# Fitting a minibinder to a TetR C-terminal domain

The binder covered a mostly helical surface where hydrophobic side chains lay among charged and polar ones. That surface belonged to a transcriptional regulator from Stagnimonas aquatica containing a Proteobacteria-type TetR C-terminal domain, and the sequence may represent just one domain.

Target: MVVNGCERFLRNVAIPTSIEGDLESTLRAFGLRFFKLFTDPNGVRLMRAIIAEATRFPALAQQFYDNGPKRARQQLAAFFAHCHAGGHMHAPDPDFAAIQFITLMKGHCQFRSLFGLSPLALTITPHAFVEQAVRLFLYGCQPPATPNKKPARSRS

Starting 64-residue binder: MSDFDEEGAHLSIYFGGIPPESQKILIERAKDTDPELFEVAKKVARFMAIVDGDDELLEWLRRQ

Here is the predicted structure of the unmutated complex.
Amino acid sequence: MVVNGCERFLRNVAIPTSIEGDLESTLRAFGLRFFKLFTDPNGVRLMRAIIAEATRFPALAQQFYDNGPKRARQQLAAFFAHCHAGGHMHAPDPDFAAIQFITLMKGHCQFRSLFGLSPLALTITPHAFVEQAVRLFLYGCQPPATPNKKPARSRS
Amino acid sequence: MSDFDEEGAHLSIYFGGIPPESQKILIERAKDTDPELFEVAKKVARFMAIVDGDDELLEWLRRQ
Repeated sequence: MVVNGCERFLRNVAIPTSIEGDLESTLRAFGLRFFKLFTDPNGVRLMRAIIAEATRFPALAQQFYDNGPKRARQQLAAFFAHCHAGGHMHAPDPDFAAIQFITLMKGHCQFRSLFGLSPLALTITPHAFVEQAVRLFLYGCQPPATPNKKPARSRS
Repeated sequence: MSDFDEEGAHLSIYFGGIPPESQKILIERAKDTDPELFEVAKKVARFMAIVDGDDELLEWLRRQ
């Protein structure tokens, strides 16, 4: 059986396809796997090499993005669209939500790692970081108040 | 495969969408300039080549 690198990437990251238990726990588990992949020292070394060659070989940059990050974003967006349709989160633009989630999991930590610095300050663990990032994300995606909430009986 | 290269498998996502010719470019650039990158890039490329059955890339890697 021949398995292309894109399929292997998606399997290794284990992007959610359904809510198992509750949404926060699902996203914490995924977020931690994602965080560990993007902060691995040798993974960061590989990323720096790809970035360094990207400006000299634009086809390399496009190939990398289209076959990895883009596919992951699209799969996560499909999961968020499912969650939105089911009322579990407010994500009317699931692609945007996917981009923001990925940004939250790696943003500053990846930046520090690319400079050869520790991805996190000594006062926070990877689990604590991911927990806080997931909670921030889900707070921003809370479903709106019910449409049938009447103007308060006390007035609005 | 108890002796399978776990690091190559773990980091395969970085080369998972990059064709063999582009992987070779990254490896060749690293060869004389970044020994640590050279070694890990070969591990990842070797893992991908084994899984994909790419004997040409495997032979090229062996010569590096």

Every structure and outcome here was computed rather than measured. Each mutant was built from and compared with the template, meaning the best design up to that point.

## Helix 1 and the loops

G16S with D34N came out far behind in the prediction. Binder G16, in helix 1, had only grazed target C6, and loop residue D34 had brushed target R45. The mutant had no reliable pose, and such faint contacts did not explain why.

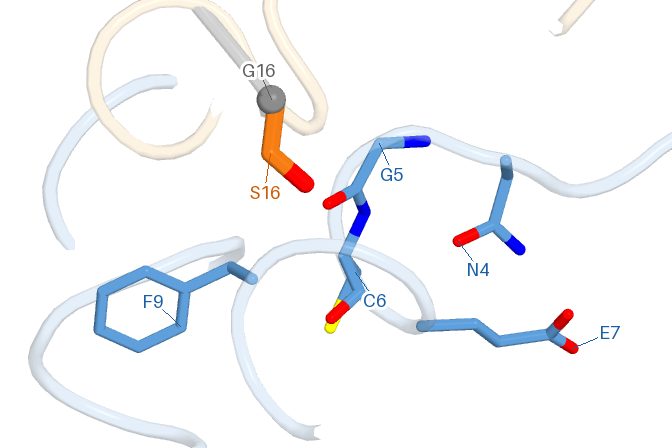
G16S, overlaid on the earlier pose, with the old side chain gray, the new one orange and target residues including G5, C6 and F9 blue. Only one of the repeated predictions is pictured each time, with dashes for its possible hydrogen bonds; the text counts only contacts that most of the models share.

G17Y with I25N was inferior by the score. The loop glycine had scarcely reached target Q63 and N67, while I25 in helix 2 had rested against target F57. The new pose was uncertain, but either a bulkier, less flexible loop or a polar group beside that ring could have been responsible.

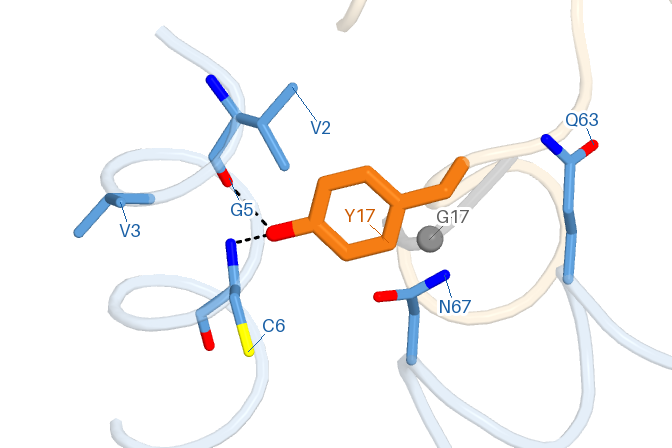
G17Y, shown with target C6, Q63 and N67.

## The central patch and its polar border

L11D, F15V and R29V together were predicted to destabilize the complex severely. In helix 1, L11 and F15 had shared target L46, with L11 also reaching D40, N42 and G43. Helix 2 residue R29 had formed a salt bridge with target E53. No dependable pose emerged, and losing hydrophobic cover or the ion pair were both plausible causes.

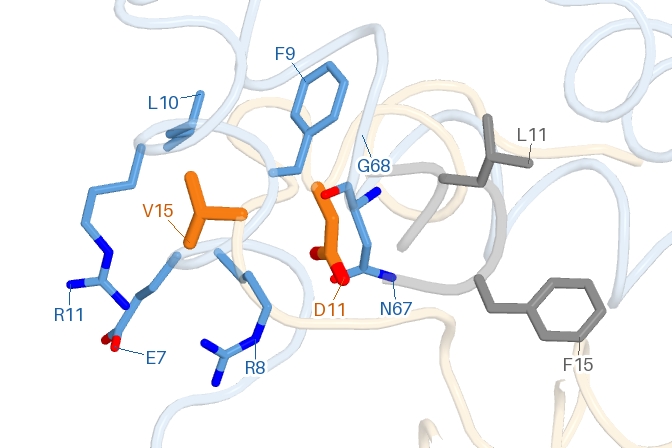
L11D and F15V, overlaid on the earlier pose, with target R8, F9 and N67.

Y14H, E36Y and L37F were expected to hurt badly as a set. Binder Y14 had hydrogen-bonded to the backbone of target L37 and lain against G43, L46 and M47. From helix 3, E36 had paired with target R45, and the binder's own L37 had covered target R45, L46 and A49. With no trustworthy pose, the blame could not be divided.

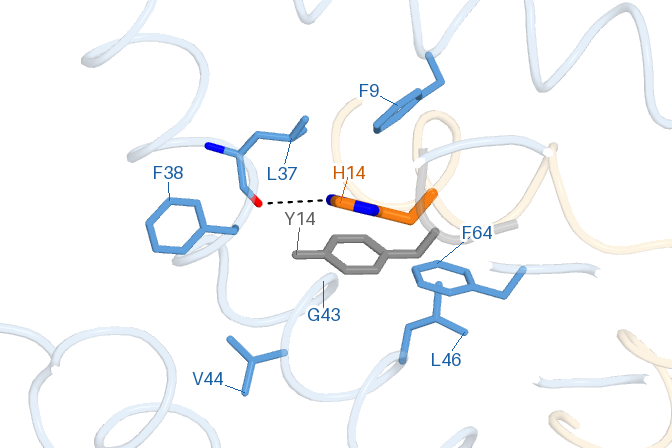
Y14H among target L37, F38, G43 and L46.

V40K alone came out behind in the prediction. This helix 3 valine had nestled against target N42 and L46. The mutant could not be placed with confidence, but a long, charged lysine probably suited the leucine's surroundings poorly.

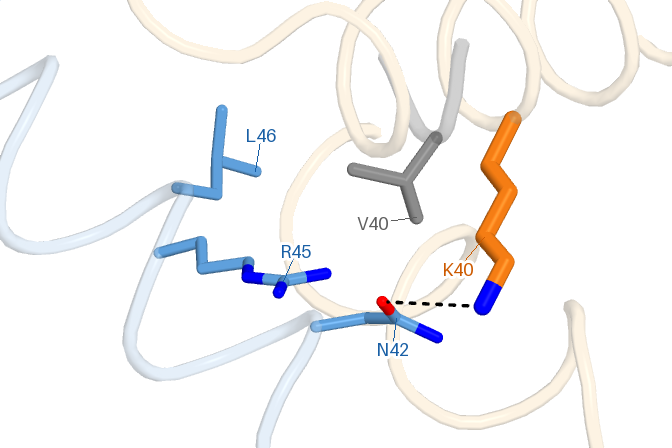
V40K beside target N42, R45 and L46.

Pairing H10I with G17Y gave a mutant far inferior by the score. H10 in helix 1 had leaned on target L37, and binder G17 had skimmed target Q63 and N67. Both G17Y mutants lacked a clear pose, which cast suspicion on the tyrosine without isolating it.

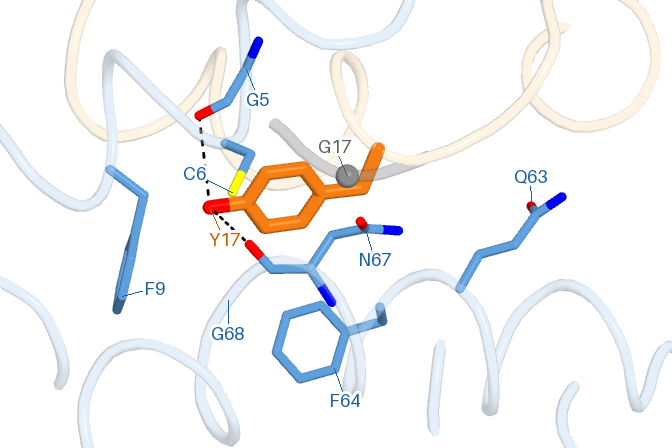
G17Y with target F9, Q63, F64 and N67.

E7Q with E36N left the score about level, so the template stayed. Q7 in helix 1 kept the hydrogen bond to target N42 and shed a negative charge near target D40. Binder N36 still touched target R45, without the salt bridge. The pose shifted, with helix 1 gaining contacts on target F9, V13 and F34 and losing some on G43 and L46, so the changes may have cancelled.

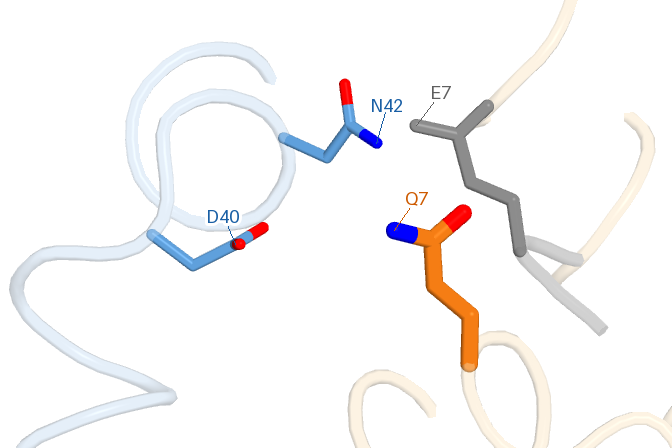
E7Q next to target D40 and N42.

I18H was predicted to destabilize the complex greatly. From the binder's loop, isoleucine had reached a hydrophobic cluster of target I50, L60 and F64. Histidine gave no convincing pose, probably because its flat, polar ring was a poor substitute there.

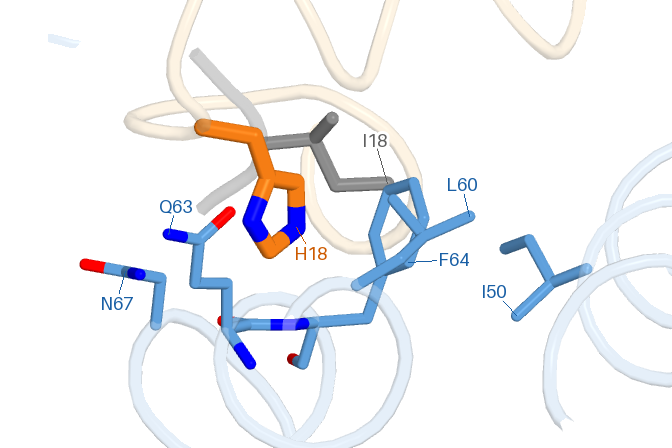
I18H with target I50, L60 and F64.

## Helix 3 and the rim of the interface

With L37I and D52P, the design fell far behind in the prediction. Binder L37 had lain across target R45, L46 and A49, whereas D52 had hardly met target V2 and N4. The pose was unresolved. Proline may have disrupted helix 3, although isoleucine's different branching could also have mattered.

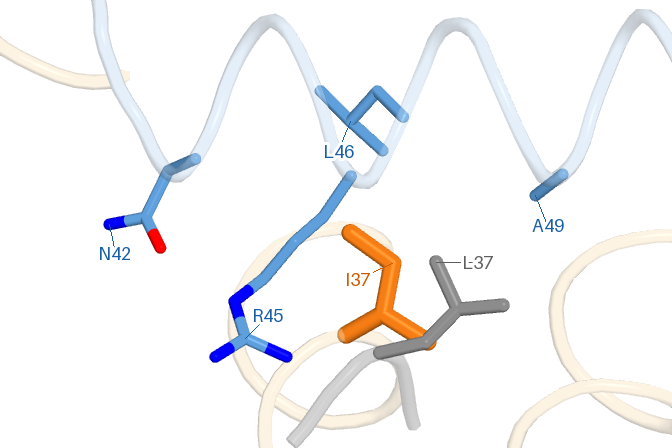
L37I facing target R45, L46 and A49.

P19K with E36Q was superior by the score and became the template. The loop proline had simply touched target Q63, and K19 added a backbone hydrogen bond to that contact. Q36 exchanged the salt bridge to target R45 for a hydrogen bond, and binder S22 gained contact with target L60. Freeing the loop's backbone may have helped, but neither swap was tested alone.

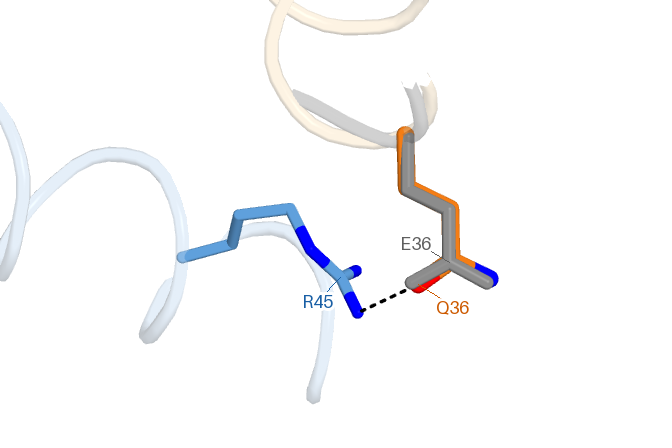
E36Q beside target R45.

## The contact face of helix 1

I13P came out ahead in the prediction and was carried forward. Isoleucine had contacted target F9 and L37, and proline kept both while adding N12 and V13. Binder Y14 also settled against target L37. Proline usually strains a helix, so the broader fit apparently outweighed any such cost here.

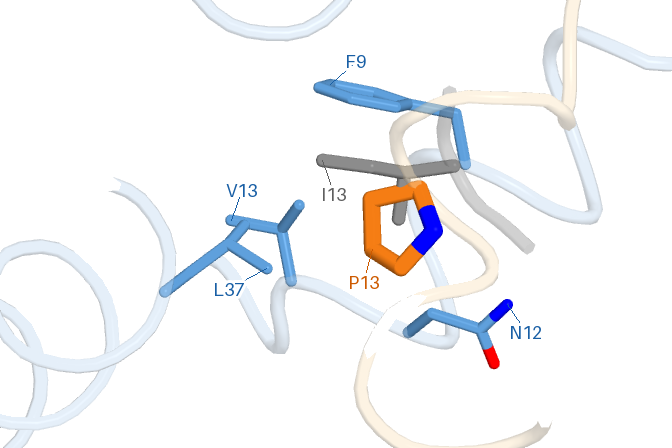
I13P among target F9, N12, V13 and L37.

Y14W with K19F was expected to hurt considerably. Binder Y14 had fitted among target L37, G43, L46 and M47, hydrogen-bonding to the L37 backbone, while K19 had engaged target Q63. No credible pose remained. Tryptophan's extra bulk and missing hydroxyl offered one explanation, though the loop swap could not be cleared.

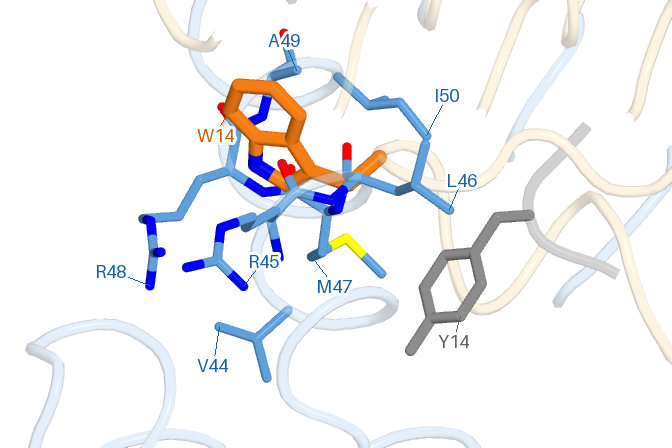
Y14W, overlaid on the earlier pose, with target L46, M47 and I50.

The L11Y and F15W mutant was far inferior by the score. Both original side chains had met target L46, and L11 had also bordered D40, N42 and G43. Two larger aromatics may have overcrowded the patch, though the modelled placement was too uncertain to tell.

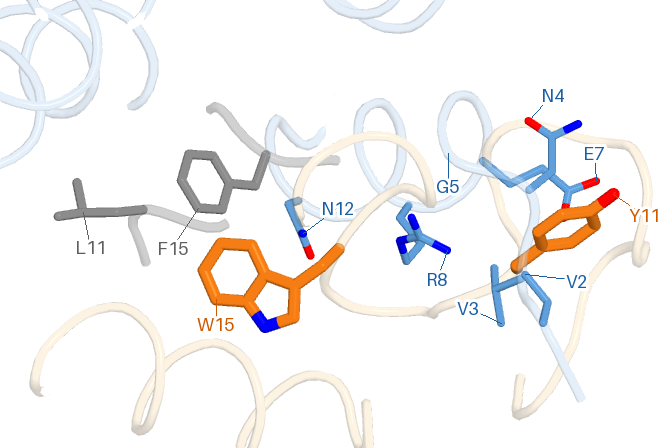
L11Y and F15W, overlaid on the earlier pose, with target V2, R8 and N12.

E7N by itself was predicted to destabilize the complex sharply. Glutamate had hydrogen-bonded to target N42 and rested on it, despite the like charge of nearby D40. Asparagine made no lasting contact, and a new salt bridge from binder D34 to target R45 did not compensate. Since glutamine had kept the hydrogen bond earlier, reach seemed more important than charge.

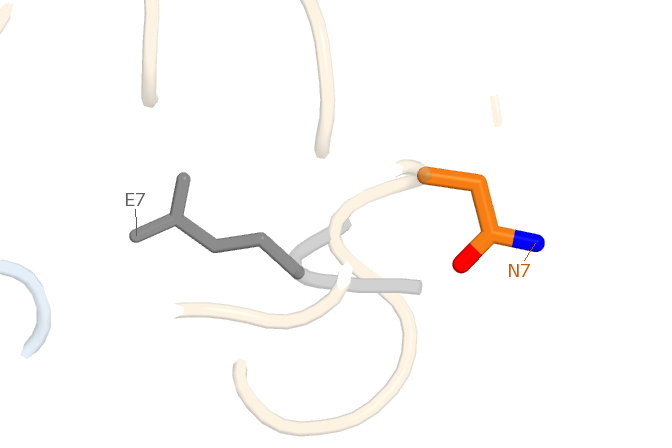
E7N, with the old binder overlaid on the new pose and no target residue near enough to draw.

## Helices 2 and 3, and the region around target N42

V40I made essentially no difference to the score and was not kept. Isoleucine touched target N42 and L46 just as valine had. Given the lysine result, the site appeared to prefer a nonpolar side chain while gaining nothing from one more carbon.

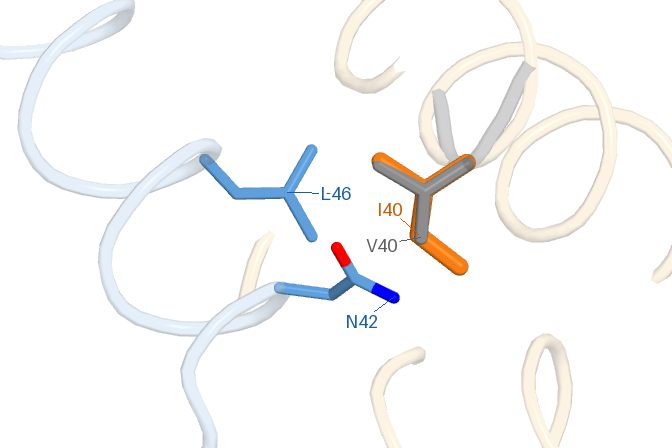
V40I against target N42 and L46.

S22H, L37T and V51R were together predicted to stabilize the complex, and all entered the template. In helix 2, H22 kept serine's contact with target L60 and hydrogen bond to Q63 while adding A59, and binder I18 picked up L60 again. T37 retained target R45 but gave up L46 and A49. In helix 3, R51 lay against target R8 as valine had, now bringing like charges together. Histidine looked the likeliest contributor, but it was not isolated.

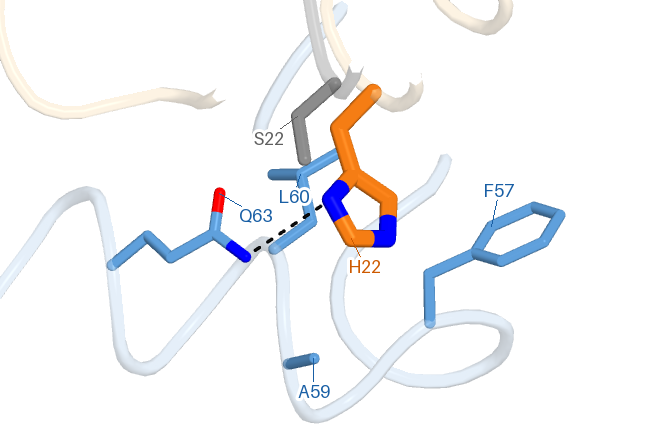
S22H with target F57, A59, L60 and Q63.

Combining E7N, T37L and V40I put the mutant far behind in the prediction. The restored leucine regained target L46 and A49, I40 kept valine's partners, and binder H10 and D34 formed polar links to target D40 and R45, respectively. However, N7 lost target N42, the probable cause given how E7N had fared alone.

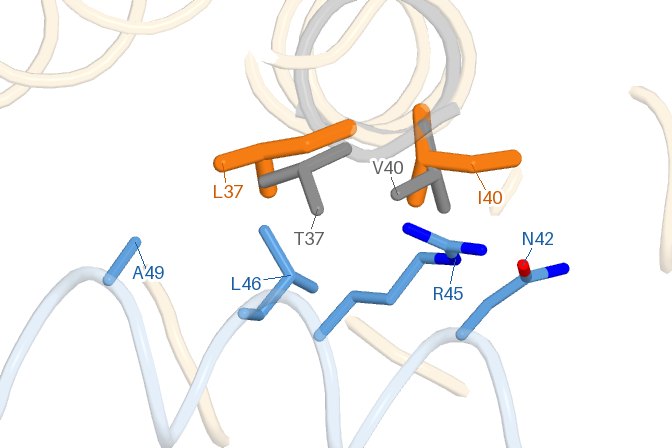
V40I and T37L with target N42, R45, L46 and A49.

E7N with Q23F was far inferior by the score. Position 23 in helix 2 made no consistent target contact as either residue. N7 again let go of target N42, which probably outweighed a new contact between binder F15 and target I50.

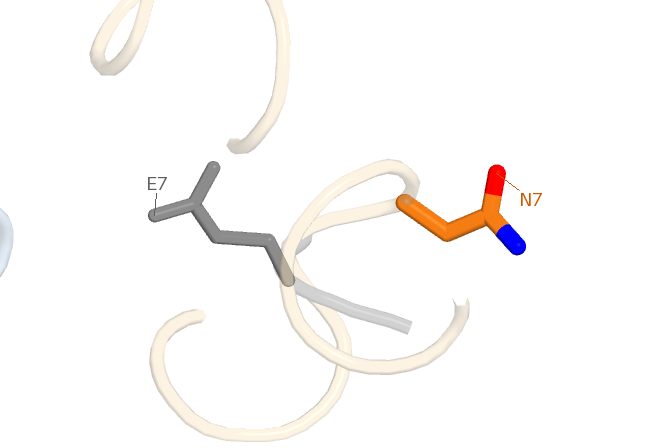
E7N, with the old binder superimposed on the new pose and no target residue within drawing range.

## What this target wanted from a binder

The best design carried I13P, P19K, S22H, E36Q, L37T and V51R. It came out far ahead of the start in the prediction, with a confidently modelled interface.

Final binder: MSDFDEEGAHLSPYFGGIKPEHQKILIERAKDTDPQTFEVAKKVARFMAIRDGDDELLEWLRRQ

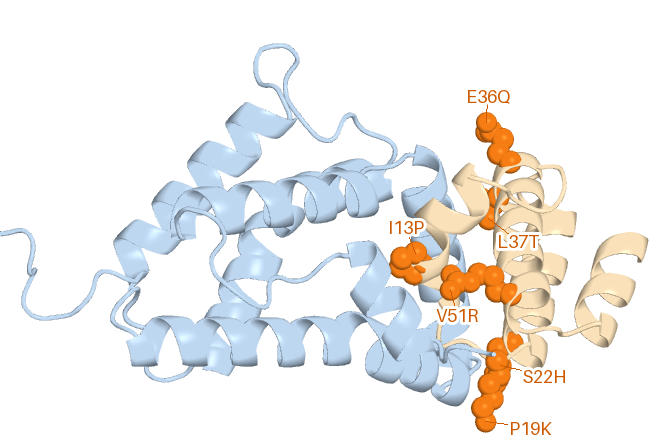
The final complex, with the target pale blue, the binder pale orange and side chains that differ from the start as orange spheres.

The predictions favored a hydrophobic center, with binder L11, F15 and valine or isoleucine at 40 on target L46, and I18 against target I50, L60 and F64. Binder Y14 sat on target L37, I25 on F57, and the unvaried L26 on A49 and I50. Proline was preferred to isoleucine at binder position 13, beside target F9 and N12.

Around that center, they favored polar groups with enough reach: glutamate, or possibly glutamine, at binder position 7 for target N42, K19 and H22 for target Q63, and Q36 for target R45. The last three were supported only in combinations. Binder R29 kept its salt bridge to target E53, whereas the one to R45 appeared dispensable.

The clearest things to avoid in the binder were a shortened side chain at 7, histidine at 18 and lysine at 40. Larger aromatics at 11, 14 and 15, side chains on glycines 16 and 17, and proline at 52 also accompanied predicted losses, though always alongside other swaps.